The target is a CREG-like beta-barrel domain-containing protein from Bdellovibrionota, possibly one domain of it, and the starting design is a helical minibinder of 94 residues.

Target: MTTNEQWNTALELLENCREGILSTHSLDVPGYPFGSLTPYALDQNNRPVILISAIAQHTKNLITNPKVCLTVAETADTQNKQALARLSFMADAELVSKDQDTFDRYFARFPESRAYFGTHDFAFYRLNPVRLRFIGGFGKIFWIEKEALK

Starting design: SEEEAEENRREFARVIRRLLRVLDRSDASEEFKGVARRTLEAIGKADFSHLNRGEFARVVGRILLVHFGDVDGPEEFLADVRRVVAEVAEEAAR

Co-folded model of the target and the binder:
Amino acid sequence: MTTNEQWNTALELLENCREGILSTHSLDVPGYPFGSLTPYALDQNNRPVILISAIAQHTKNLITNPKVCLTVAETADTQNKQALARLSFMADAELVSKDQDTFDRYFARFPESRAYFGTHDFAFYRLNPVRLRFIGGFGKIFWIEKEALK
Amino acid sequence: SEEEAEENRREFARVIRRLLRVLDRSDASEEFKGVARRTLEAIGKADFSHLNRGEFARVVGRILLVHFGDVDGPEEFLADVRRVVAEVAEEAAR
Repeated sequence: MTTNEQWNTALELLENCREGILSTHSLDVPGYPFGSLTPYALDQNNRPVILISAIAQHTKNLITNPKVCLTVAETADTQNKQALARLSFMADAELVSKDQDTFDRYFARFPESRAYFGTHDFAFYRLNPVRLRFIGGFGKIFWIEKEALK
Repeated sequence: SEEEAEENRREFARVIRRLLRVLDRSDASEEFKGVARRTLEAIGKADFSHLNRGEFARVVGRILLVHFGDVDGPEEFLADVRRVVAEVAEEAAR
């Protein structure tokens, strides 16, 4: 598979999923990862964007150490387990401000979030890619370098 | 119908007030109480006017689980959130 085909395969999974497991560095249990279920939308450059609460454990972890991994996987509702795919999106989290296009894309996907974003207790973070690992059925197993993301 | 949606919303508003009472009586920090209260109140004021009971229950349940499932807050409050989500899911399945 070409680099473009590899990225397009991973992007299809990202577009079809609405949430993943965000792995952060635990403040409460130092040296161990913490996993949290995190909805996401894609910005105009196909970077995941999350809207997270000031009181959530993963938010406190992420602010202290922005190195994260978002893992997305196909749902288990299929009878064909060999077709199930997953992606590890290793990234640096970055606070997003003054980016109305990104906010609007998130709100289009999660309209209810506009109400609680207005409380100012939630902030948007973009996941800037470091390196991706795709694992799928039929031997589709590859690394995707950040330069391949368009 | 609009009348059914209003009745369901009113019942759900009672559930939100229950969560607020448990929150207010808890020993949580004022920061936790402030964020949790504003979040619960925003859910009650959001424009869900055209959702049927099942859709409304699913959306609110998802919000509660996503935003309160991973917080370090008072156990009694978090247990009540989980109970409410289960009750709402059960009603939506009918």

The binder's second and third helices lie against the target's Ile55, Tyr116 and Phe122. Binder Arg38 and Arg62 form salt bridges with target Asp121 and Glu112, and the loop after the third helix reaches target Gln57. Every structure here is predicted, and every verdict on binding is computed from those structures rather than measured. Substitutions are always in the binder.

Assume we change arginine 38 to lysine and alanine 46 to leucine. Arg38 touches target Thr119 and pairs with Asp121, while Ala46 has no steady contact. Is binding predicted to drop? Yes, sharply, and the model can no longer place the binder reliably. Lysine may be a poor stand-in for arginine's broad charged tip, but the leucine could also be responsible.

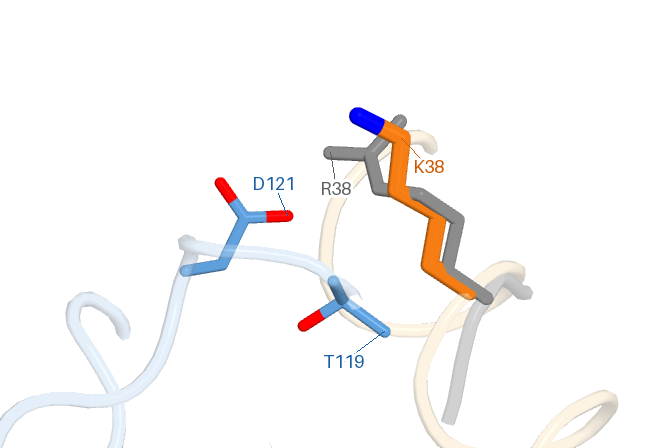
Arginine 38 to lysine near target Thr119 and Asp121, with the old side chain gray, the new orange and the target blue. Throughout, dashed lines are the polar contacts of just the one model drawn; a bond that most other predictions lack is treated as absent in the text.

Asp27, in a binder loop, has no lasting hold on the target. Can the aspartate 27 to glycine variant out-bind the starting design? Yes, by a wide predicted margin, and it becomes the running best. Gly27 makes no steady contact either, but binder Glu31 now meets target Ile55, and Thr39 and Ile43 meet Tyr116. Glycine's flexibility may let the second helix settle differently.

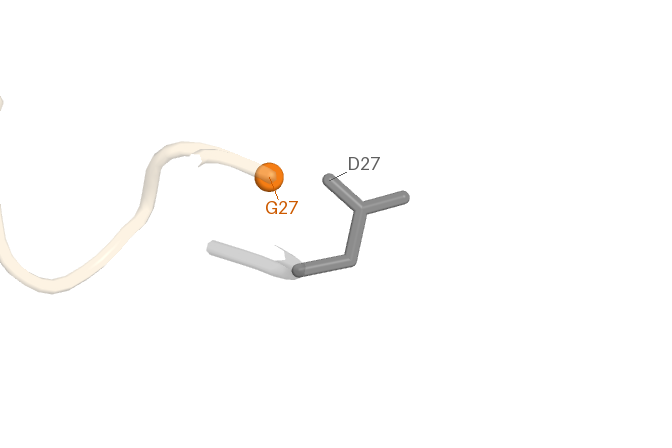
Aspartate 27 to glycine, with the old binder laid onto the new pose and no target residue near enough to draw.

Arg83, in the binder's fourth helix, also lies off the interface. Is predicted binding worse or better with arginine 83 to lysine? Much worse. Lys83 stays clear of the target, yet binder Glu31 leaves Ile55, and Thr39 and Ile63 leave Tyr116. The contacts do not explain how so distant a change does this.

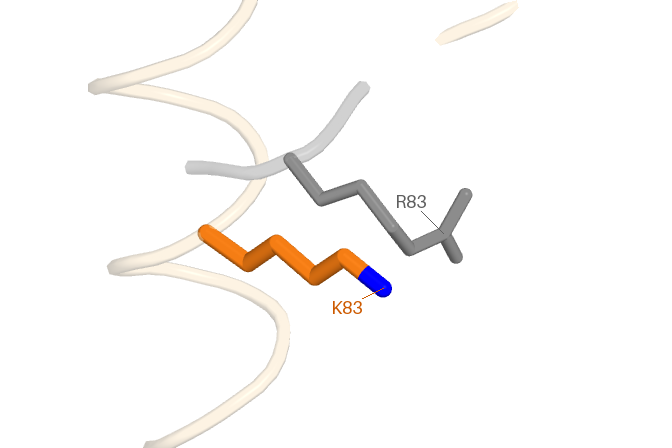
Arginine 83 to lysine, with no target residue near enough to draw.

In the running best, binder Ile43 rests on Tyr116 and Arg62 pairs with target Glu19. Do isoleucine 43 to threonine and arginine 62 to phenylalanine make the binder stickier? No, far less sticky in the prediction. Thr43 only grazes Tyr116, and Phe62 lies against Glu19 and Pro39 with no charge to offer. Either change could account for the loss.

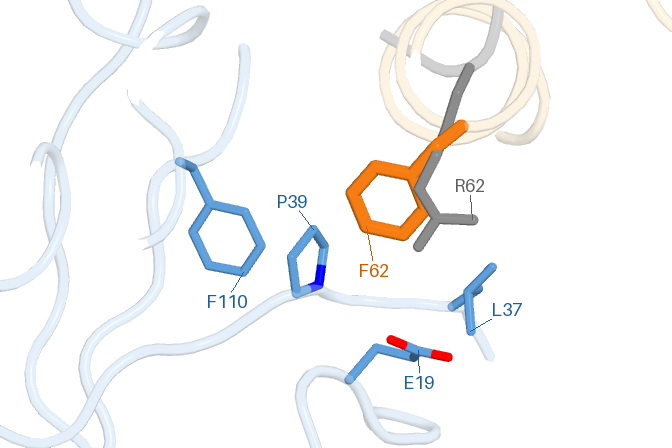
Arginine 62 to phenylalanine, with target Glu19, Leu37, Pro39 and Phe110.

Binder His67 hydrogen-bonds to Tyr116 and touches Phe122, while Phe68 covers Ile55 and Phe122. Assume we introduce histidine 67 to tyrosine and phenylalanine 68 to threonine. Is binding predicted to drop? Yes, steeply. Tyr67 keeps only Phe122, and Thr68 loses touch with the target. Giving up a hydrogen bond and hydrophobic cover together probably explains it.

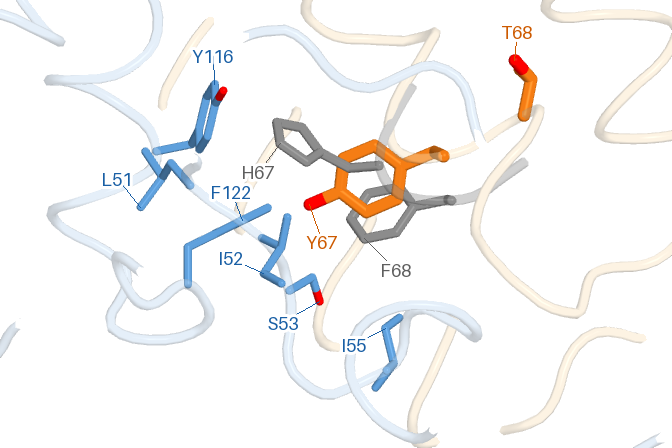
Histidine 67 to tyrosine and phenylalanine 68 to threonine, with target Ile55, Tyr116 and Phe122.

Binder Thr39 sits on Tyr116, and Phe68 on Ile55 and Phe122. Can a variant with threonine 39 to methionine and phenylalanine 68 to methionine out-bind the running best? No, it is predicted to fall short. Met39 reaches both Tyr116 and Phe122, but Met68 merely brushes Ile55. A flexible chain may not replace the flat ring, even with added contact nearby.

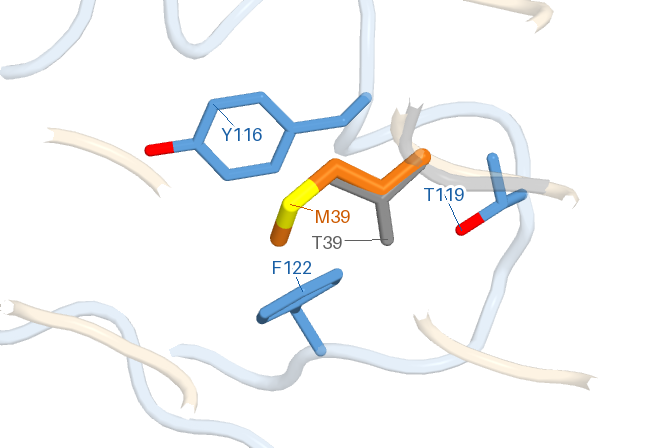
Threonine 39 to methionine, with target Tyr116, Thr119 and Phe122.

Binder Val35 lies against Ile55 and Asp121, a turn from Thr39 on Tyr116. Is modelled binding worse or better with valine 35 to alanine and threonine 39 to leucine? Far worse, and no dependable pose emerges. Alanine may leave a gap while leucine crowds its neighbors, though without a pose that is conjecture.

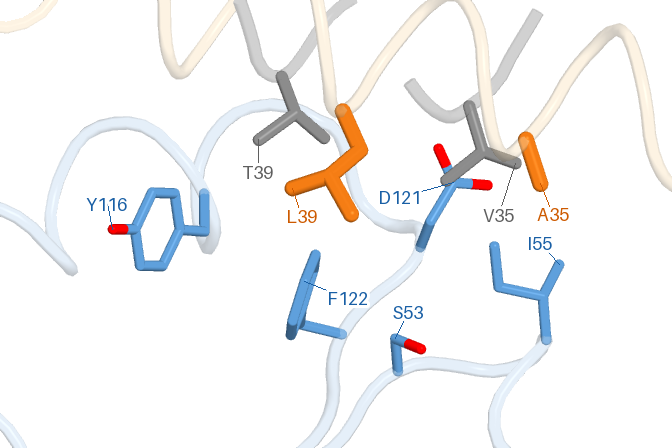
Valine 35 to alanine and threonine 39 to leucine, with target Ile55, Tyr116, Asp121 and Phe122.

Consider binder Arg62 again, paired with Glu19. Does arginine 62 to phenylalanine, on its own, make the binder stickier? No, it is predicted to be much less sticky. Phe62 touches target Pro39, the salt bridge is gone, and binder Thr39 and Ile43 slip off Tyr116. This substitution alone is enough to do harm, perhaps because the rigid ring disturbs how the helices sit.

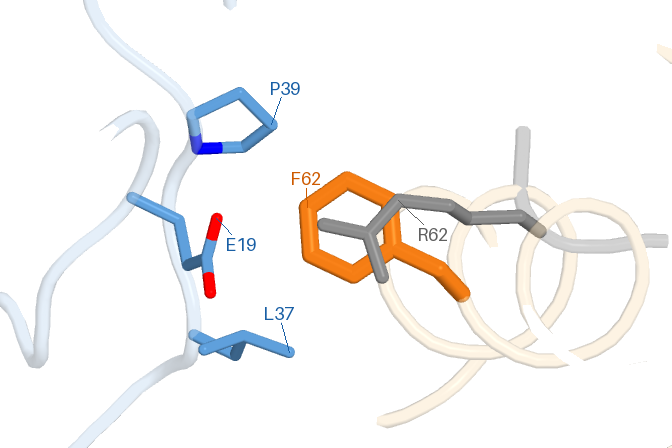
Arginine 62 to phenylalanine, with target Glu19, Leu37 and Pro39.

Assume we make isoleucine 43 to leucine and arginine 62 to leucine, where the old residues meet Tyr116 and Glu19 respectively. Is binding predicted to drop? No, it stays about level, and the running best stands. Leu43 still rests on Tyr116, Leu62 has no steady partner, and binder Asp70 and Asp72 gain hydrogen bonds to Gln57. The salt bridge thus seems dispensable, at least in this combination.

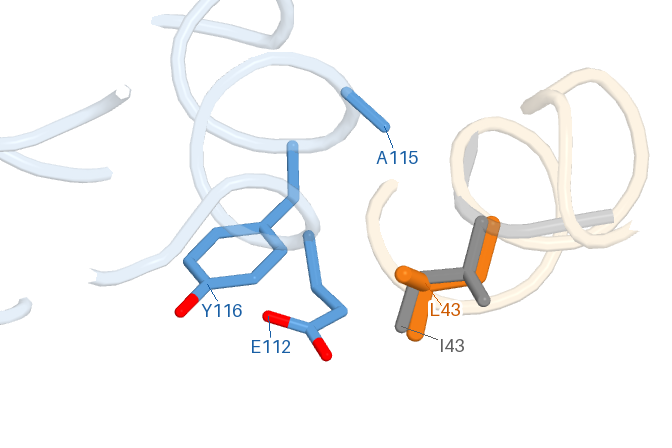
Isoleucine 43 to leucine, with target Glu112, Ala115 and Tyr116.

Binder Thr39 touches Tyr116, and Arg62 still bridges to Glu19. Can a variant with threonine 39 to valine and arginine 62 to lysine out-bind the running best? No, the prediction puts it far behind. Lys62 preserves the bridge, while Val39 trades Tyr116 for Ile55 and Phe122. That shift may matter, but the trial cannot separate the two substitutions.

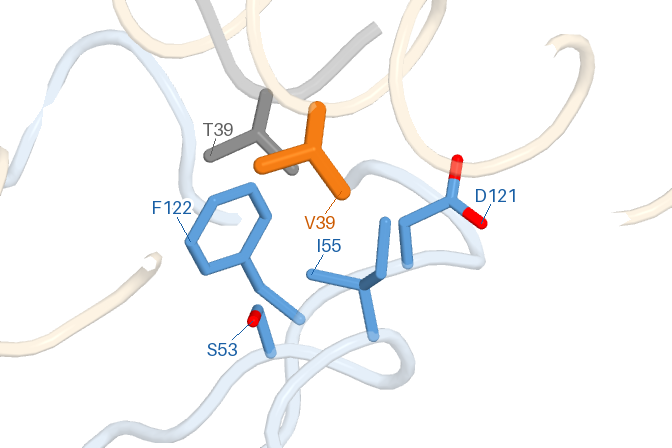
Threonine 39 to valine, with the old binder laid onto the new pose, near target Ile55, Asp121 and Phe122.

Binder Val66 touches target Pro39, and Asp70 lies against Phe34 and hydrogen-bonds to His58. Is predicted binding worse or better with valine 66 to aspartate and aspartate 70 to serine? Worse. Asp66 puts a charge against the nonpolar proline, and Ser70 keeps Phe34 but bonds to the backbone of Gln57 instead of His58. Both are plausible costs.

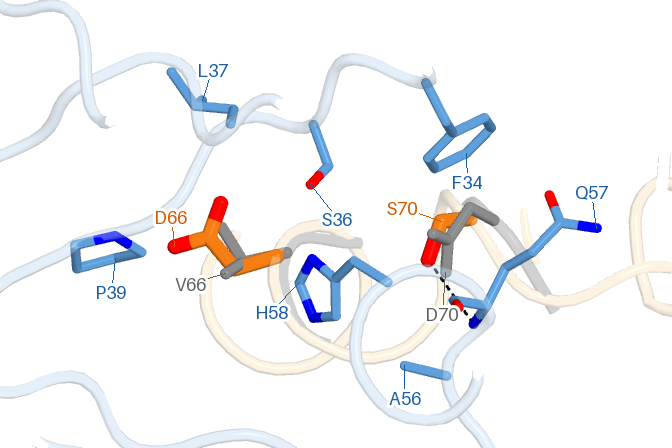
Valine 66 to aspartate and aspartate 70 to serine, with target Phe34, Pro39, Gln57 and His58.

Next to Arg62 and its partner Glu19, binder Ile63 nestles against Glu112 and Tyr116. Do arginine 62 to lysine and isoleucine 63 to leucine make the binder stickier? No, far less sticky, by computation. The bridge survives, but Leu63 hardly reaches Glu112, and Tyr116 loses its contacts with binder positions 39, 43 and 63. Keeping the charge appears not to be enough.

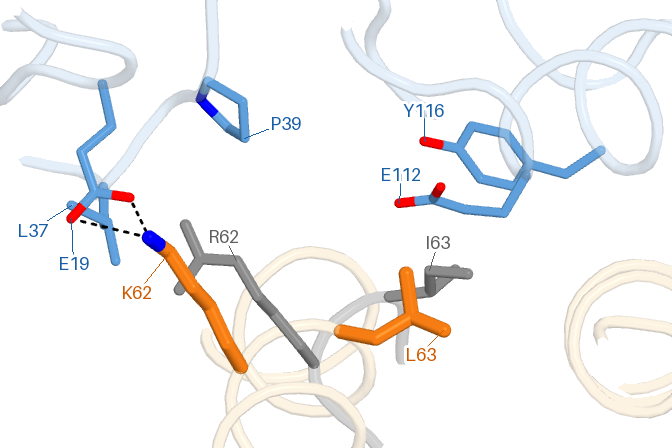
Arginine 62 to lysine and isoleucine 63 to leucine, with target Glu19, Glu112 and Tyr116.

Assume the only substitution is isoleucine 63 to methionine, at that same spot against Glu112 and Tyr116. Is binding predicted to drop? Yes, heavily. Met63 holds neither residue, and binder Glu31 and Phe68 come away from Ile55. Since leucine also lost Tyr116, isoleucine's branching close to the backbone may be what fits here.

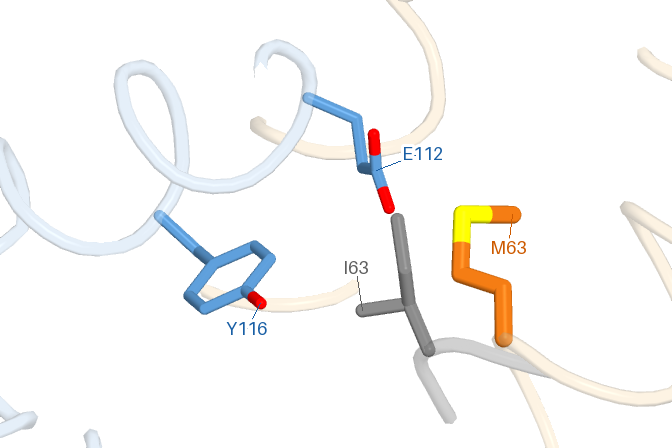
Isoleucine 63 to methionine, with target Glu112 and Tyr116.

Binder Val59 touches Glu112, while Pro74, in the fourth helix, has no regular contact. Can a variant with valine 59 to methionine and proline 74 to serine out-bind the running best? Yes, it is predicted to, and both substitutions are carried forward. Met59 stays on Glu112, Ser74 remains off the target, and binder Phe48 now reaches Ala115. The longer side chain may help fill this edge, although the serine could contribute indirectly.

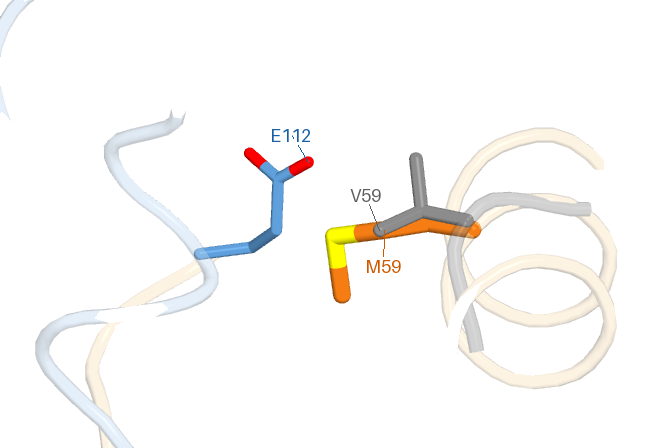
Valine 59 to methionine, with target Glu112.

Neither Phe12 in the binder's first helix nor Ala36 in its second steadily touches the target. Is predicted binding worse or better with phenylalanine 12 to asparagine and alanine 36 to isoleucine? Better, giving a new running best. Neither new residue engages the target, but binder Phe68 gains Ser53, while Asp70 loses a hydrogen bond to Ser36 and Val71 leaves Ala56. The helices may have repacked, though the contacts offer no clear explanation.

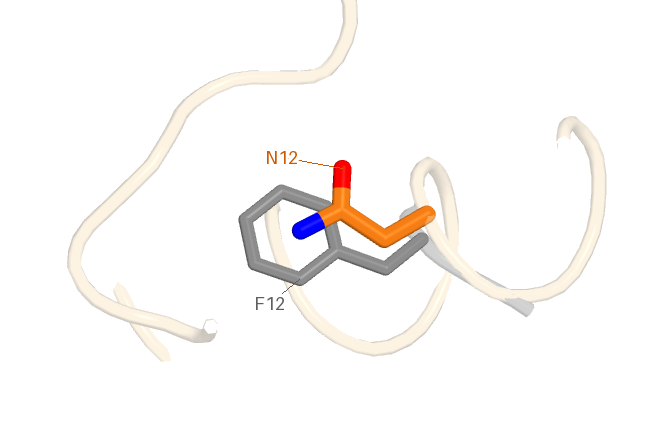
Phenylalanine 12 to asparagine, with no target residue near enough to draw.

Binder Ala42 sits against Tyr116, and Phe68 now spans Ser53, Ile55 and Phe122. Do alanine 42 to asparagine and phenylalanine 68 to alanine make the binder stickier? No, the model finds it far less sticky. Asn42 hydrogen-bonds to the backbone of Ala115 and touches Thr119, but Ala68 reaches nothing. The new bond probably cannot repay the loss of the ring.

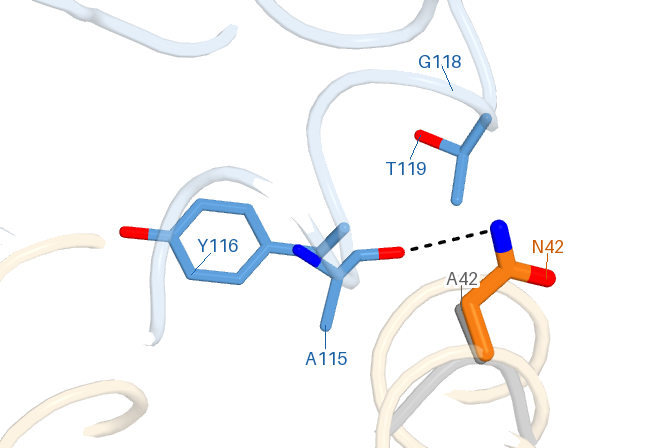
Alanine 42 to asparagine, with target Ala115, Tyr116 and Thr119.

The best design overall combines aspartate 27 to glycine, valine 59 to methionine, proline 74 to serine, phenylalanine 12 to asparagine and alanine 36 to isoleucine. It is predicted to bind far better than the start, with a confidently modelled interface.

Final design: SEEEAEENRRENARVIRRLLRVLDRSGASEEFKGVIRRTLEAIGKADFSHLNRGEFARMVGRILLVHFGDVDGSEEFLADVRRVVAEVAEEAAR

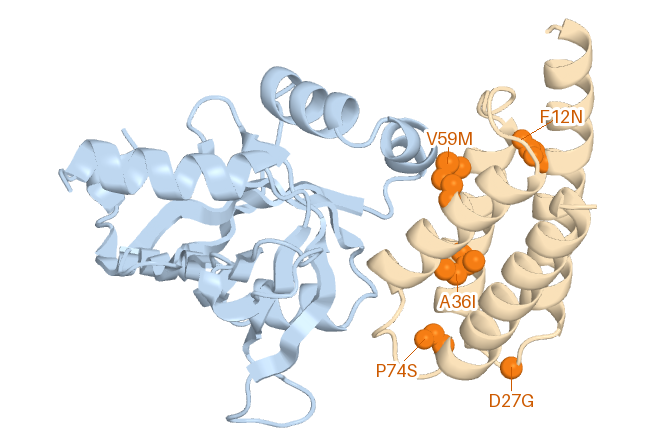
The final complex, with the target pale blue, the binder pale orange and side chains that differ from the start as orange spheres.

What does this target want from a binder? The predictions favor close packing around its Tyr116, supplied by binder Thr39, a small Ala42, isoleucine or leucine at 43, isoleucine at 63 and a hydrogen-bonding His67. They favor hydrophobic cover for target Ile55 and Phe122, with binder Val35 on the former and an aromatic Phe68 on both. Around the rim, the favored design has Arg38 facing target Asp121, Met59 on Glu112, a nonpolar Val66 on Pro39 and Asp70 bonding to Gln57 and His58. Many of these preferences are tentative because they come from paired substitutions.

The predictions argue against phenylalanine at 62 and methionine at 63, and every variant that replaced Thr39 or Phe68, or put lysine at 62, also fell behind. Positions off the interface deserve equal care, since glycine at 27 and lysine at 83 moved predicted binding strongly in opposite directions without steadily touching the target.